# Designing a minibinder against an Abi-like protein from Prevotellaceae

The site on this Abi-like protein from Prevotellaceae is a largely helical surface where aliphatic and aromatic side chains lie among polar and charged ones. A binder has to cover the greasy parts without leaving polar groups stripped of water and unpaired.

Target sequence: MTRPFNKHYSSPRISQYFDLQIKPFESWLTIITLTRNACCHHAHVWNKRNTIRAMIPNTMLRPWITLPTDSLRIYFNLCIIKYFVDVISQNNHMKKNLLDLLAQFPNIDIQAMGFPSNWEQEPIWQN

Starting minibinder, 81 residues: MDDELKEEIEEKLEFLEENSDNEDVKNLKRIFEEVDEELEDDEDEVEFYAALALLTVIEILGFDGGKGKEFLKRLLFGDEQ

A model of the two together, with the target as the first chain:
Amino acid sequence: MTRPFNKHYSSPRISQYFDLQIKPFESWLTIITLTRNACCHHAHVWNKRNTIRAMIPNTMLRPWITLPTDSLRIYFNLCIIKYFVDVISQNNHMKKNLLDLLAQFPNIDIQAMGFPSNWEQEPIWQN
Amino acid sequence: MDDELKEEIEEKLEFLEENSDNEDVKNLKRIFEEVDEELEDDEDEVEFYAALALLTVIEILGFDGGKGKEFLKRLLFGDEQ
Repeated sequence: MTRPFNKHYSSPRISQYFDLQIKPFESWLTIITLTRNACCHHAHVWNKRNTIRAMIPNTMLRPWITLPTDSLRIYFNLCIIKYFVDVISQNNHMKKNLLDLLAQFPNIDIQAMGFPSNWEQEPIWQN
Repeated sequence: MDDELKEEIEEKLEFLEENSDNEDVKNLKRIFEEVDEELEDDEDEVEFYAALALLTVIEILGFDGGKGKEFLKRLLFGDEQ
């Protein structure tokens, strides 16, 4: 007897492609969407904290963060986005583009955006 | 999946396929097809969020260099009206 197709509606194959359990995967999709929506509609959400906290897995199968990080700040959202980008494109330019932007705007307080000291050395940023 | 969102993703992927043999484009197409197929009959918000996340990844990758950086700038600093 074949299994009912309704099990496939929970997206377990897609989450496995990203090496994430289904619930963290769904949580991170929501965070990416909220980040995209905020950036594309209103500038006023710059330094605001997210109202939704991402579900953080206990164990990561891919490079991630090791430093204490506020999961309600934009830096954490960028780490989630970088994680997805790295799965799809192993030689992407996201880090280079981010560094170029930060160099163009040196007066921006990136610590207020959630960037820890030495963030560039975190495993997620070593591609 | 929202028909307008699906069409936008398909248009971006078709453009990339015509202009690249890049393995990243093949990965994106495979993931999009899995999202569309696996979540097609699901009215759950998960399908909508997966498509928007995929669109975000496509825009970050940028493929022409400058568009990905400009999109990342909007993510960091917002879109000023």

Every structure and binding effect described here is computed rather than measured. Each round makes substitutions in the incumbent, the best design so far, and is compared with it.

## Round 1: I31L and L61V

Binder Ile31 rests on the target's Tyr17, Phe18 and Ile88, and binder Leu61 on its Ser89. The I31L/L61V variant is predicted to be a weaker binder than the incumbent. Both new residues keep those partners, but binder Glu38 and Val46 lose target Ser11 and Glu26 respectively. Altered branching and reach may shift how the helices sit. The starting design stays.

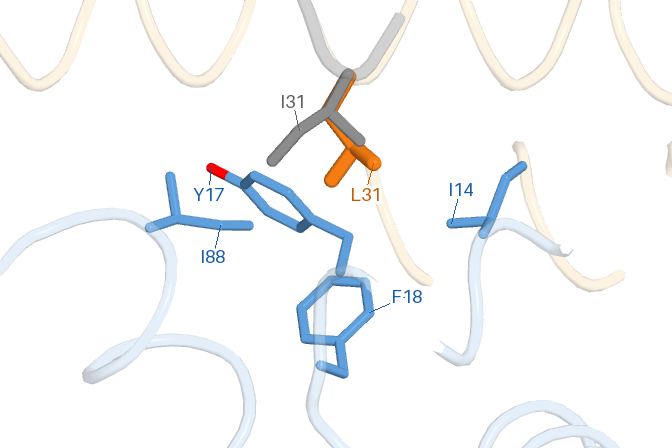
I31L beside target Ile14, Tyr17, Phe18 and Ile88, with the old side chain gray, the new one orange and target residues blue. Only one of the repeated predictions is pictured each time, with dashes for its possible hydrogen bonds; the discussion ignores those that don't recur across predictions.

## Round 2: D44S

Asp44, in binder helix 3, has no steady target contact. Under D44S, the predicted interaction is essentially unaffected. Serine finds no partner either, and is not kept.

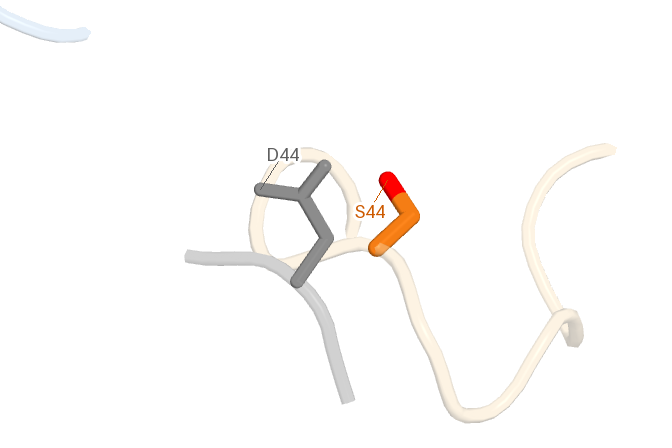
D44S, with no target residue near enough to draw.

## Round 3: D24I and E59Q

Binder Asp24 hydrogen-bonds to target Ser89, and binder Glu59 forms a salt bridge with target Arg36. With D24I and E59Q, predicted binding worsens sharply, and the pair is dropped. No reliable complex emerges. Isoleucine's side chain cannot hydrogen-bond and glutamine has no charge, so either loss could be responsible.

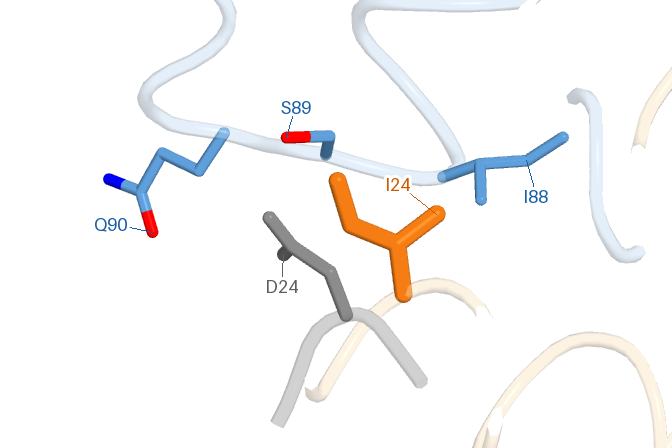
D24I near target Ile88, Ser89 and Gln90.

## Round 4: Y49Q

Tyr49, in binder helix 3, lies against target Leu29, Thr30 and Thr33. With Y49Q, the binder is expected to bind much more avidly. Gln49 gives up Thr33, still touches Leu29 and Thr30, and hydrogen-bonds to Thr30. Further along, binder Ala53 and Val57 reach target Phe84, and binder Thr56 reaches target Ile81. The slimmer amide probably satisfies the threonine hydroxyl while letting the helix settle closer. This variant becomes the incumbent.

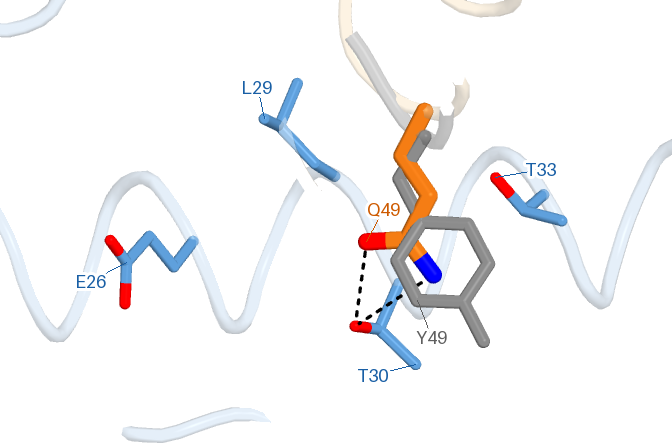
Y49Q among target Glu26, Leu29, Thr30 and Thr33.

## Round 5: E59Q and G68Q

Binder Glu59 pairs with target Arg36, while binder Gly68 only grazes target Asn97. The E59Q/G68Q variant is predicted to be a far weaker binder and is discarded. Its placement on the target is uncertain. Both variants containing E59Q behave this way, which points to the salt bridge, although E59Q is never tested alone.

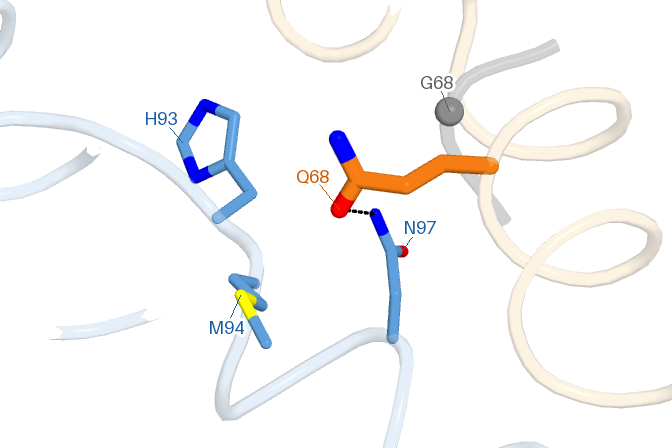
G68Q near target His93, Met94 and Asn97.

## Round 6: L28S and L61V

Binder Leu28 and Leu61 lean on target Ile88 and Ser89 respectively. Under L28S and L61V, the modelled interaction is strongly disfavoured. Ser28 merely brushes Ile88, Val61 hardly reaches target Val85 and Ser89, and binder helix 3 loses contacts with target Glu26, Ile81 and Phe84. Both side chains are shorter, probably leaving this patch poorly covered. Neither is kept.

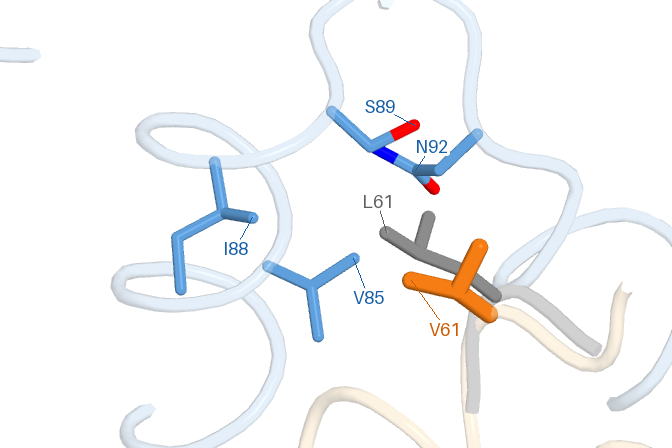
L61V near target Val85, Ile88, Ser89 and Asn92.

## Round 7: N27Y

Binder Asn27 hydrogen-bonds to the backbone of target Ile88. With N27Y, computed binding worsens greatly, so asparagine stays. Tyr27 only skims Ile88, and binder helix 3 loses target Ile81 and Phe84. Binder Gln49 gains target Thr33 and binder Lys69 forms a salt bridge with target Asp100, but these do not compensate. The ring seems unable to replace a short amide that pins the target's backbone.

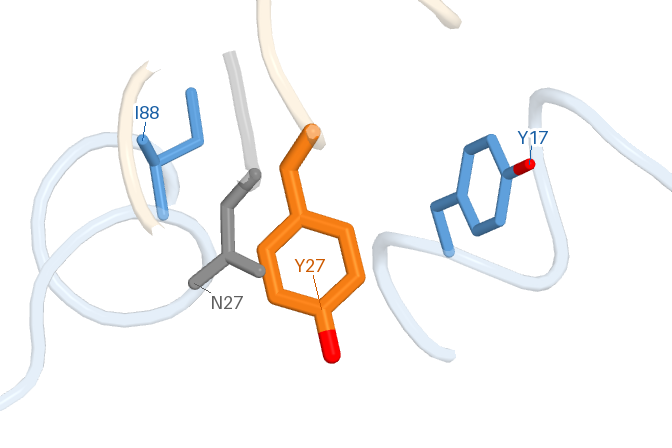
N27Y beside target Tyr17 and Ile88.

## Round 8: D42Y and G65D

Asp42 and Gly65 lie in binder loops, neither in steady contact with the target. With D42Y and G65D, the binder is predicted to bind more avidly. Tyr42 lies against target Pro12, Ile22 and Glu26 and hydrogen-bonds to Glu26, while binder Leu39 also gains Pro12. Asp65 finds no partner. A ring with a hydroxyl suits this mixed nonpolar and acidic patch, making tyrosine the likelier contributor, though the substitutions are not separated. Both enter the incumbent.

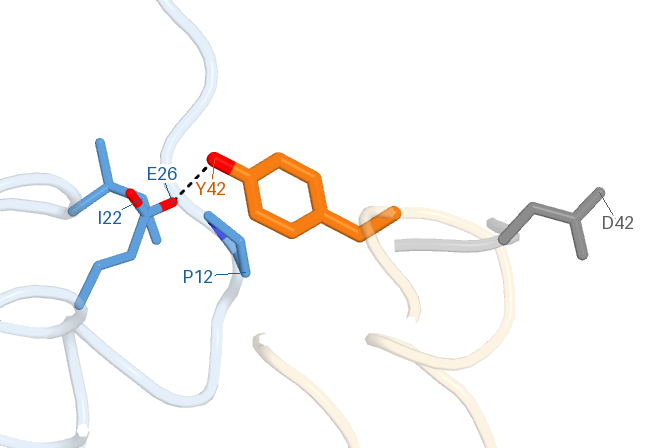
D42Y with target Pro12, Ile22 and Glu26, the earlier binder overlaid on the variant's pose.

## Round 9: E38Y

In the incumbent, binder Glu38 touches target Pro12 and Arg13 and hydrogen-bonds to the backbone of Arg13 and Ile14. The E38Y variant is modelled as a much weaker binder and is set aside. Tyr38 instead meets target Ile14 and Ile22 and hydrogen-bonds to Glu26. Binder Leu75 gains target Thr35, but binder Leu39 loses Pro12 and Ile14. A carboxylate suits backbone NH groups, and the new contacts apparently cannot replace that anchor.

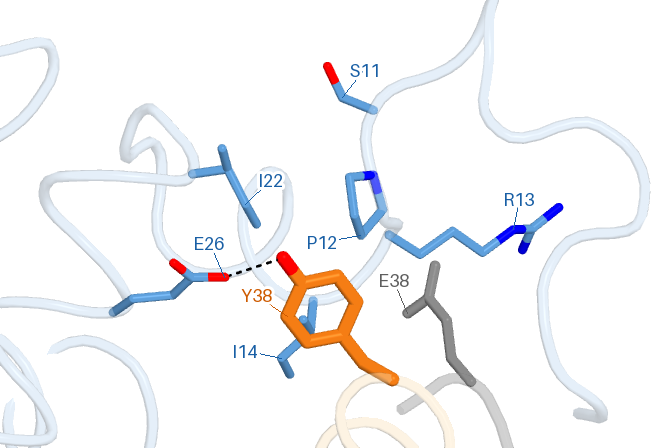
E38Y with target Ser11, Pro12, Arg13, Ile14, Ile22 and Glu26.

## Round 10: V57Y and K73M

Binder Val57 nestles against target Phe84, Val85 and Ile88, and binder Lys73 lies on target Leu101 and Phe105. Under V57Y and K73M, the predicted interaction is heavily disfavoured, and neither is kept. The complex has no dependable arrangement. Tyrosine may crowd a nonpolar patch, but an effect of methionine cannot be excluded.

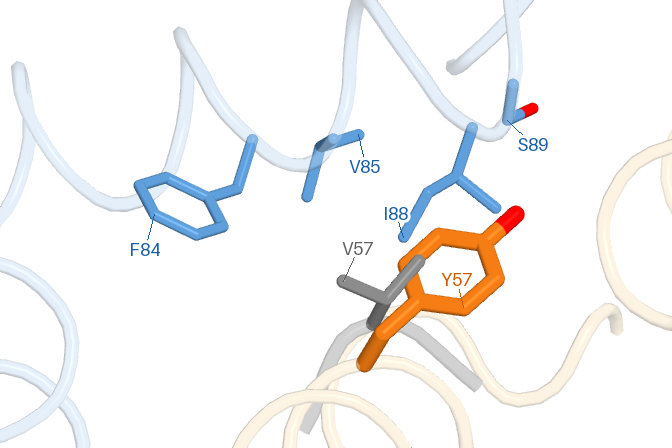
V57Y near target Phe84, Val85, Ile88 and Ser89.

## Round 11: D44S

Binder Asp44 still has no steady partner in the current incumbent. With D44S, predicted binding holds. Serine again makes no lasting contact, and binder Leu52 slips off target Thr33 at no evident cost. Aspartate stays.

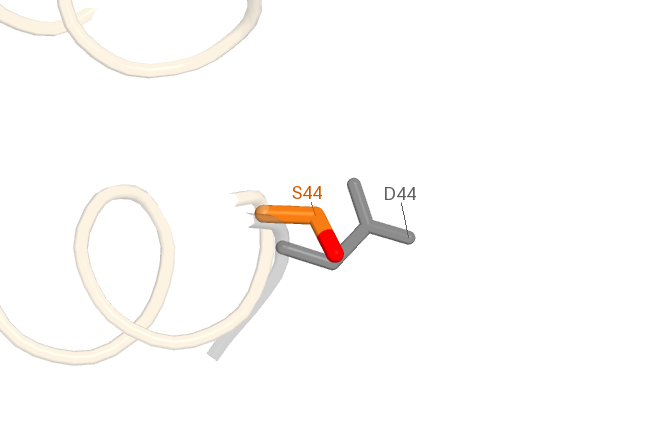
D44S, with no target residue within drawing range.

## Round 12: E43G and V46Y

Binder Glu43 has no steady target contact, while binder Val46 touches target Glu26. With E43G and V46Y, the binder is expected to bind less avidly. Gly43 finds no partner, Tyr46 spreads over target Phe25, Glu26 and Leu29, and binder Phe77 gains target Trp46. However, binder Tyr42 loses its hydrogen bond to Glu26, which may outweigh the added packing. The incumbent stands.

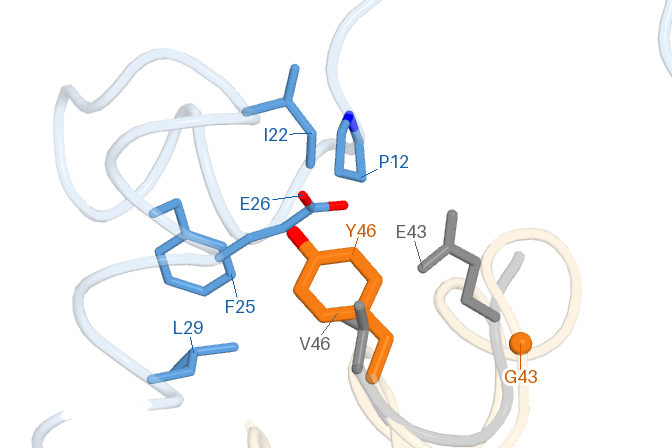
V46Y and E43G, with target Pro12, Ile22, Phe25, Glu26 and Leu29.

## Round 13: L75I

Leu75, in binder helix 4, touches target Cys39. The L75I variant is about the same as the incumbent in predicted binding. Ile75 moves onto target Thr35 and Ile74, while binder Leu76 loses target Met113. This looks like an even exchange of packing, and leucine stays.

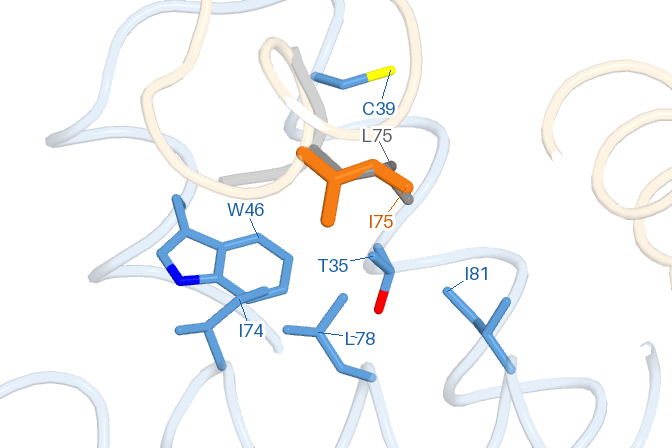
L75I among target Thr35, Cys39, Trp46, Ile74, Leu78 and Ile81.

## Round 14: V46Y

Binder Val46, which rests on target Glu26, now changes alone. Under V46Y, the computed interaction is strongly disfavoured, so valine stays. Tyr46 contacts only Glu26, binder Leu39 loses target Pro12, and the hydrogen bond from binder Tyr42 disappears again. A second ring here probably disturbs Tyr42. The milder loss alongside E43G might reflect a more flexible loop.

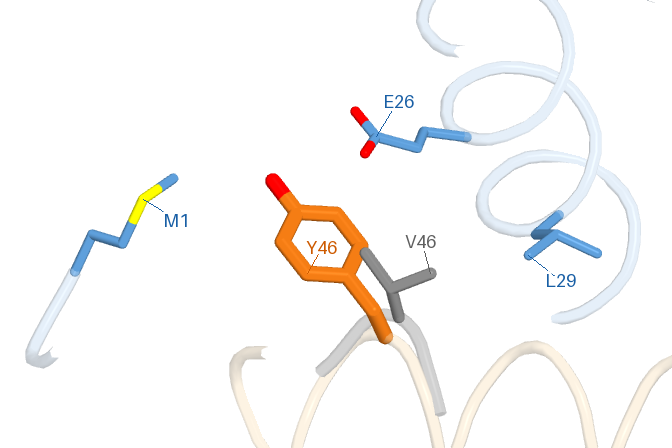
V46Y with target Met1, Glu26 and Leu29.

## Round 15: L52Y and V57F

Binder Leu52 touches target Thr33, and binder Val57 meets target Phe84, Val85 and Ile88. With L52Y and V57F, modelled binding worsens, and the pair is dropped. Both rings retain the old partners. Tyr52 adds target Arg36 and a hydrogen bond to target Asn37, and Phe57 adds target Ile32. Binder Glu34 and Leu61 also gain target Ile14 and Val85 respectively. These contacts do not explain the decline, though crowding is possible.

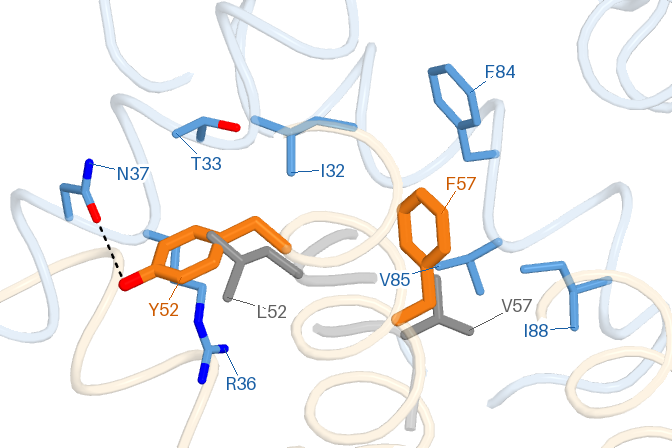
V57F and L52Y with target Ile32, Thr33, Arg36, Asn37, Phe84, Val85 and Ile88.

## Round 16: L54R and L76T

Binder Leu54 only just reaches target Ile88, while binder Leu76 sits against target Leu78 and Met113. With L54R and L76T, the binder is predicted to bind far less avidly, and neither is kept. No trustworthy pose results. Threonine offers less nonpolar surface, and arginine may upset the binder's own packing.

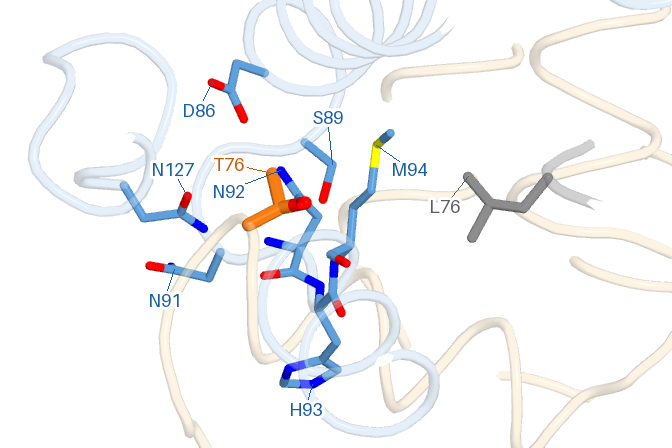
L76T, with the variant overlaid on the incumbent's pose, near target Asp86, Ser89, Asn92, His93 and Met94.

## Round 17: L72R and E80D

Binder Leu72 lies on target Asn97, Leu98 and Leu101, and binder Glu80 hydrogen-bonds to target His44. The L72R/E80D variant is computed to be a much weaker binder and is discarded. It cannot be placed with confidence. Burying a charge among leucines is the likelier problem, although the shorter aspartate may also fall short of His44.

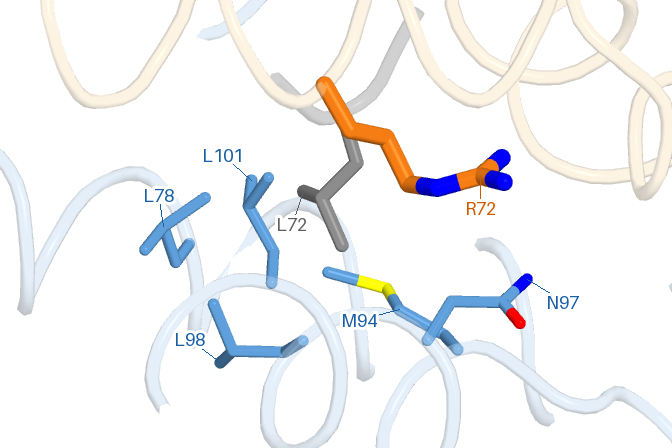
L72R among target Leu78, Met94, Asn97, Leu98 and Leu101.

## Round 18: L52I

Binder Leu52 rests on target Thr33. Under L52I, the predicted interaction is largely unaffected. Ile52 keeps Thr33 and adds target Arg36, suggesting that either isomer fits. The incumbent is unchanged.

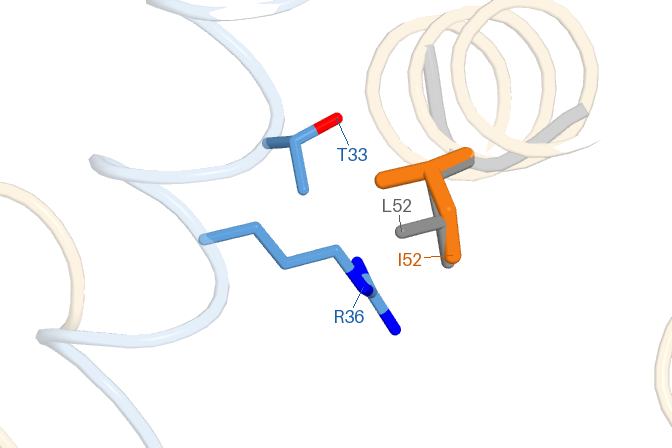
L52I beside target Thr33 and Arg36.

## The resulting design

The best design overall comes from round 8 and carries D42Y, Y49Q and G65D. It is predicted to bind far better than the start, with a confidently modelled interface.

Final sequence: MDDELKEEIEEKLEFLEENSDNEDVKNLKRIFEEVDEELEDYEDEVEFQAALALLTVIEILGFDDGKGKEFLKRLLFGDEQ

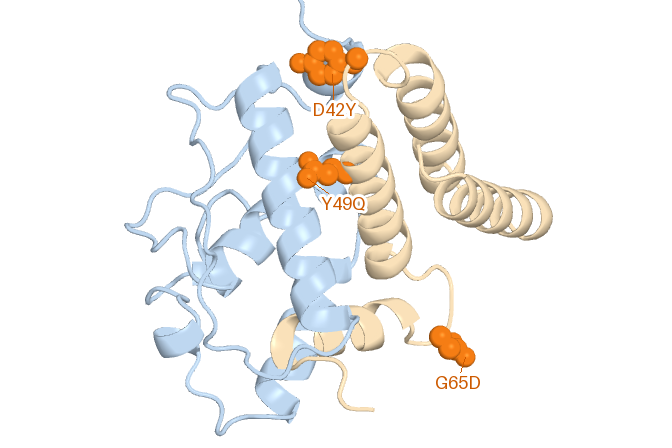
The whole final complex, with the target pale blue, the binder pale orange and the side chains that differ from the start as orange spheres.

## What this target wants from a binder

The predictions favour compact aliphatic residues over the target's nonpolar patches: binder Leu28, Ile31, Val57, Ile60 and Leu61 around target Val85 and Ile88, and binder Leu72 and Leu76 against target Leu78, Leu98, Leu101 and Met113. Evidence at these positions comes from paired substitutions or contacts alone.

They also favour well-matched polar groups. Single substitutions support binder Gln49 at target Thr30, binder Asn27 at the target's Ile88 backbone, and binder Glu38 at its Arg13 and Ile14 backbone. Paired substitutions suggest a tyrosine at binder position 42 for target Glu26, and acids at binder positions 24 and 59 for target Ser89 and Arg36.

Binder position 44 tolerates serine, and positions 52 and 75 accept isoleucine. The predictions argue against tyrosine at 27, 38, 46 and 49 and, less certainly, against rings at 57 or shortening and charging the interface leucines. Extra contacts tend not to pay when they cost a well-placed hydrogen bond.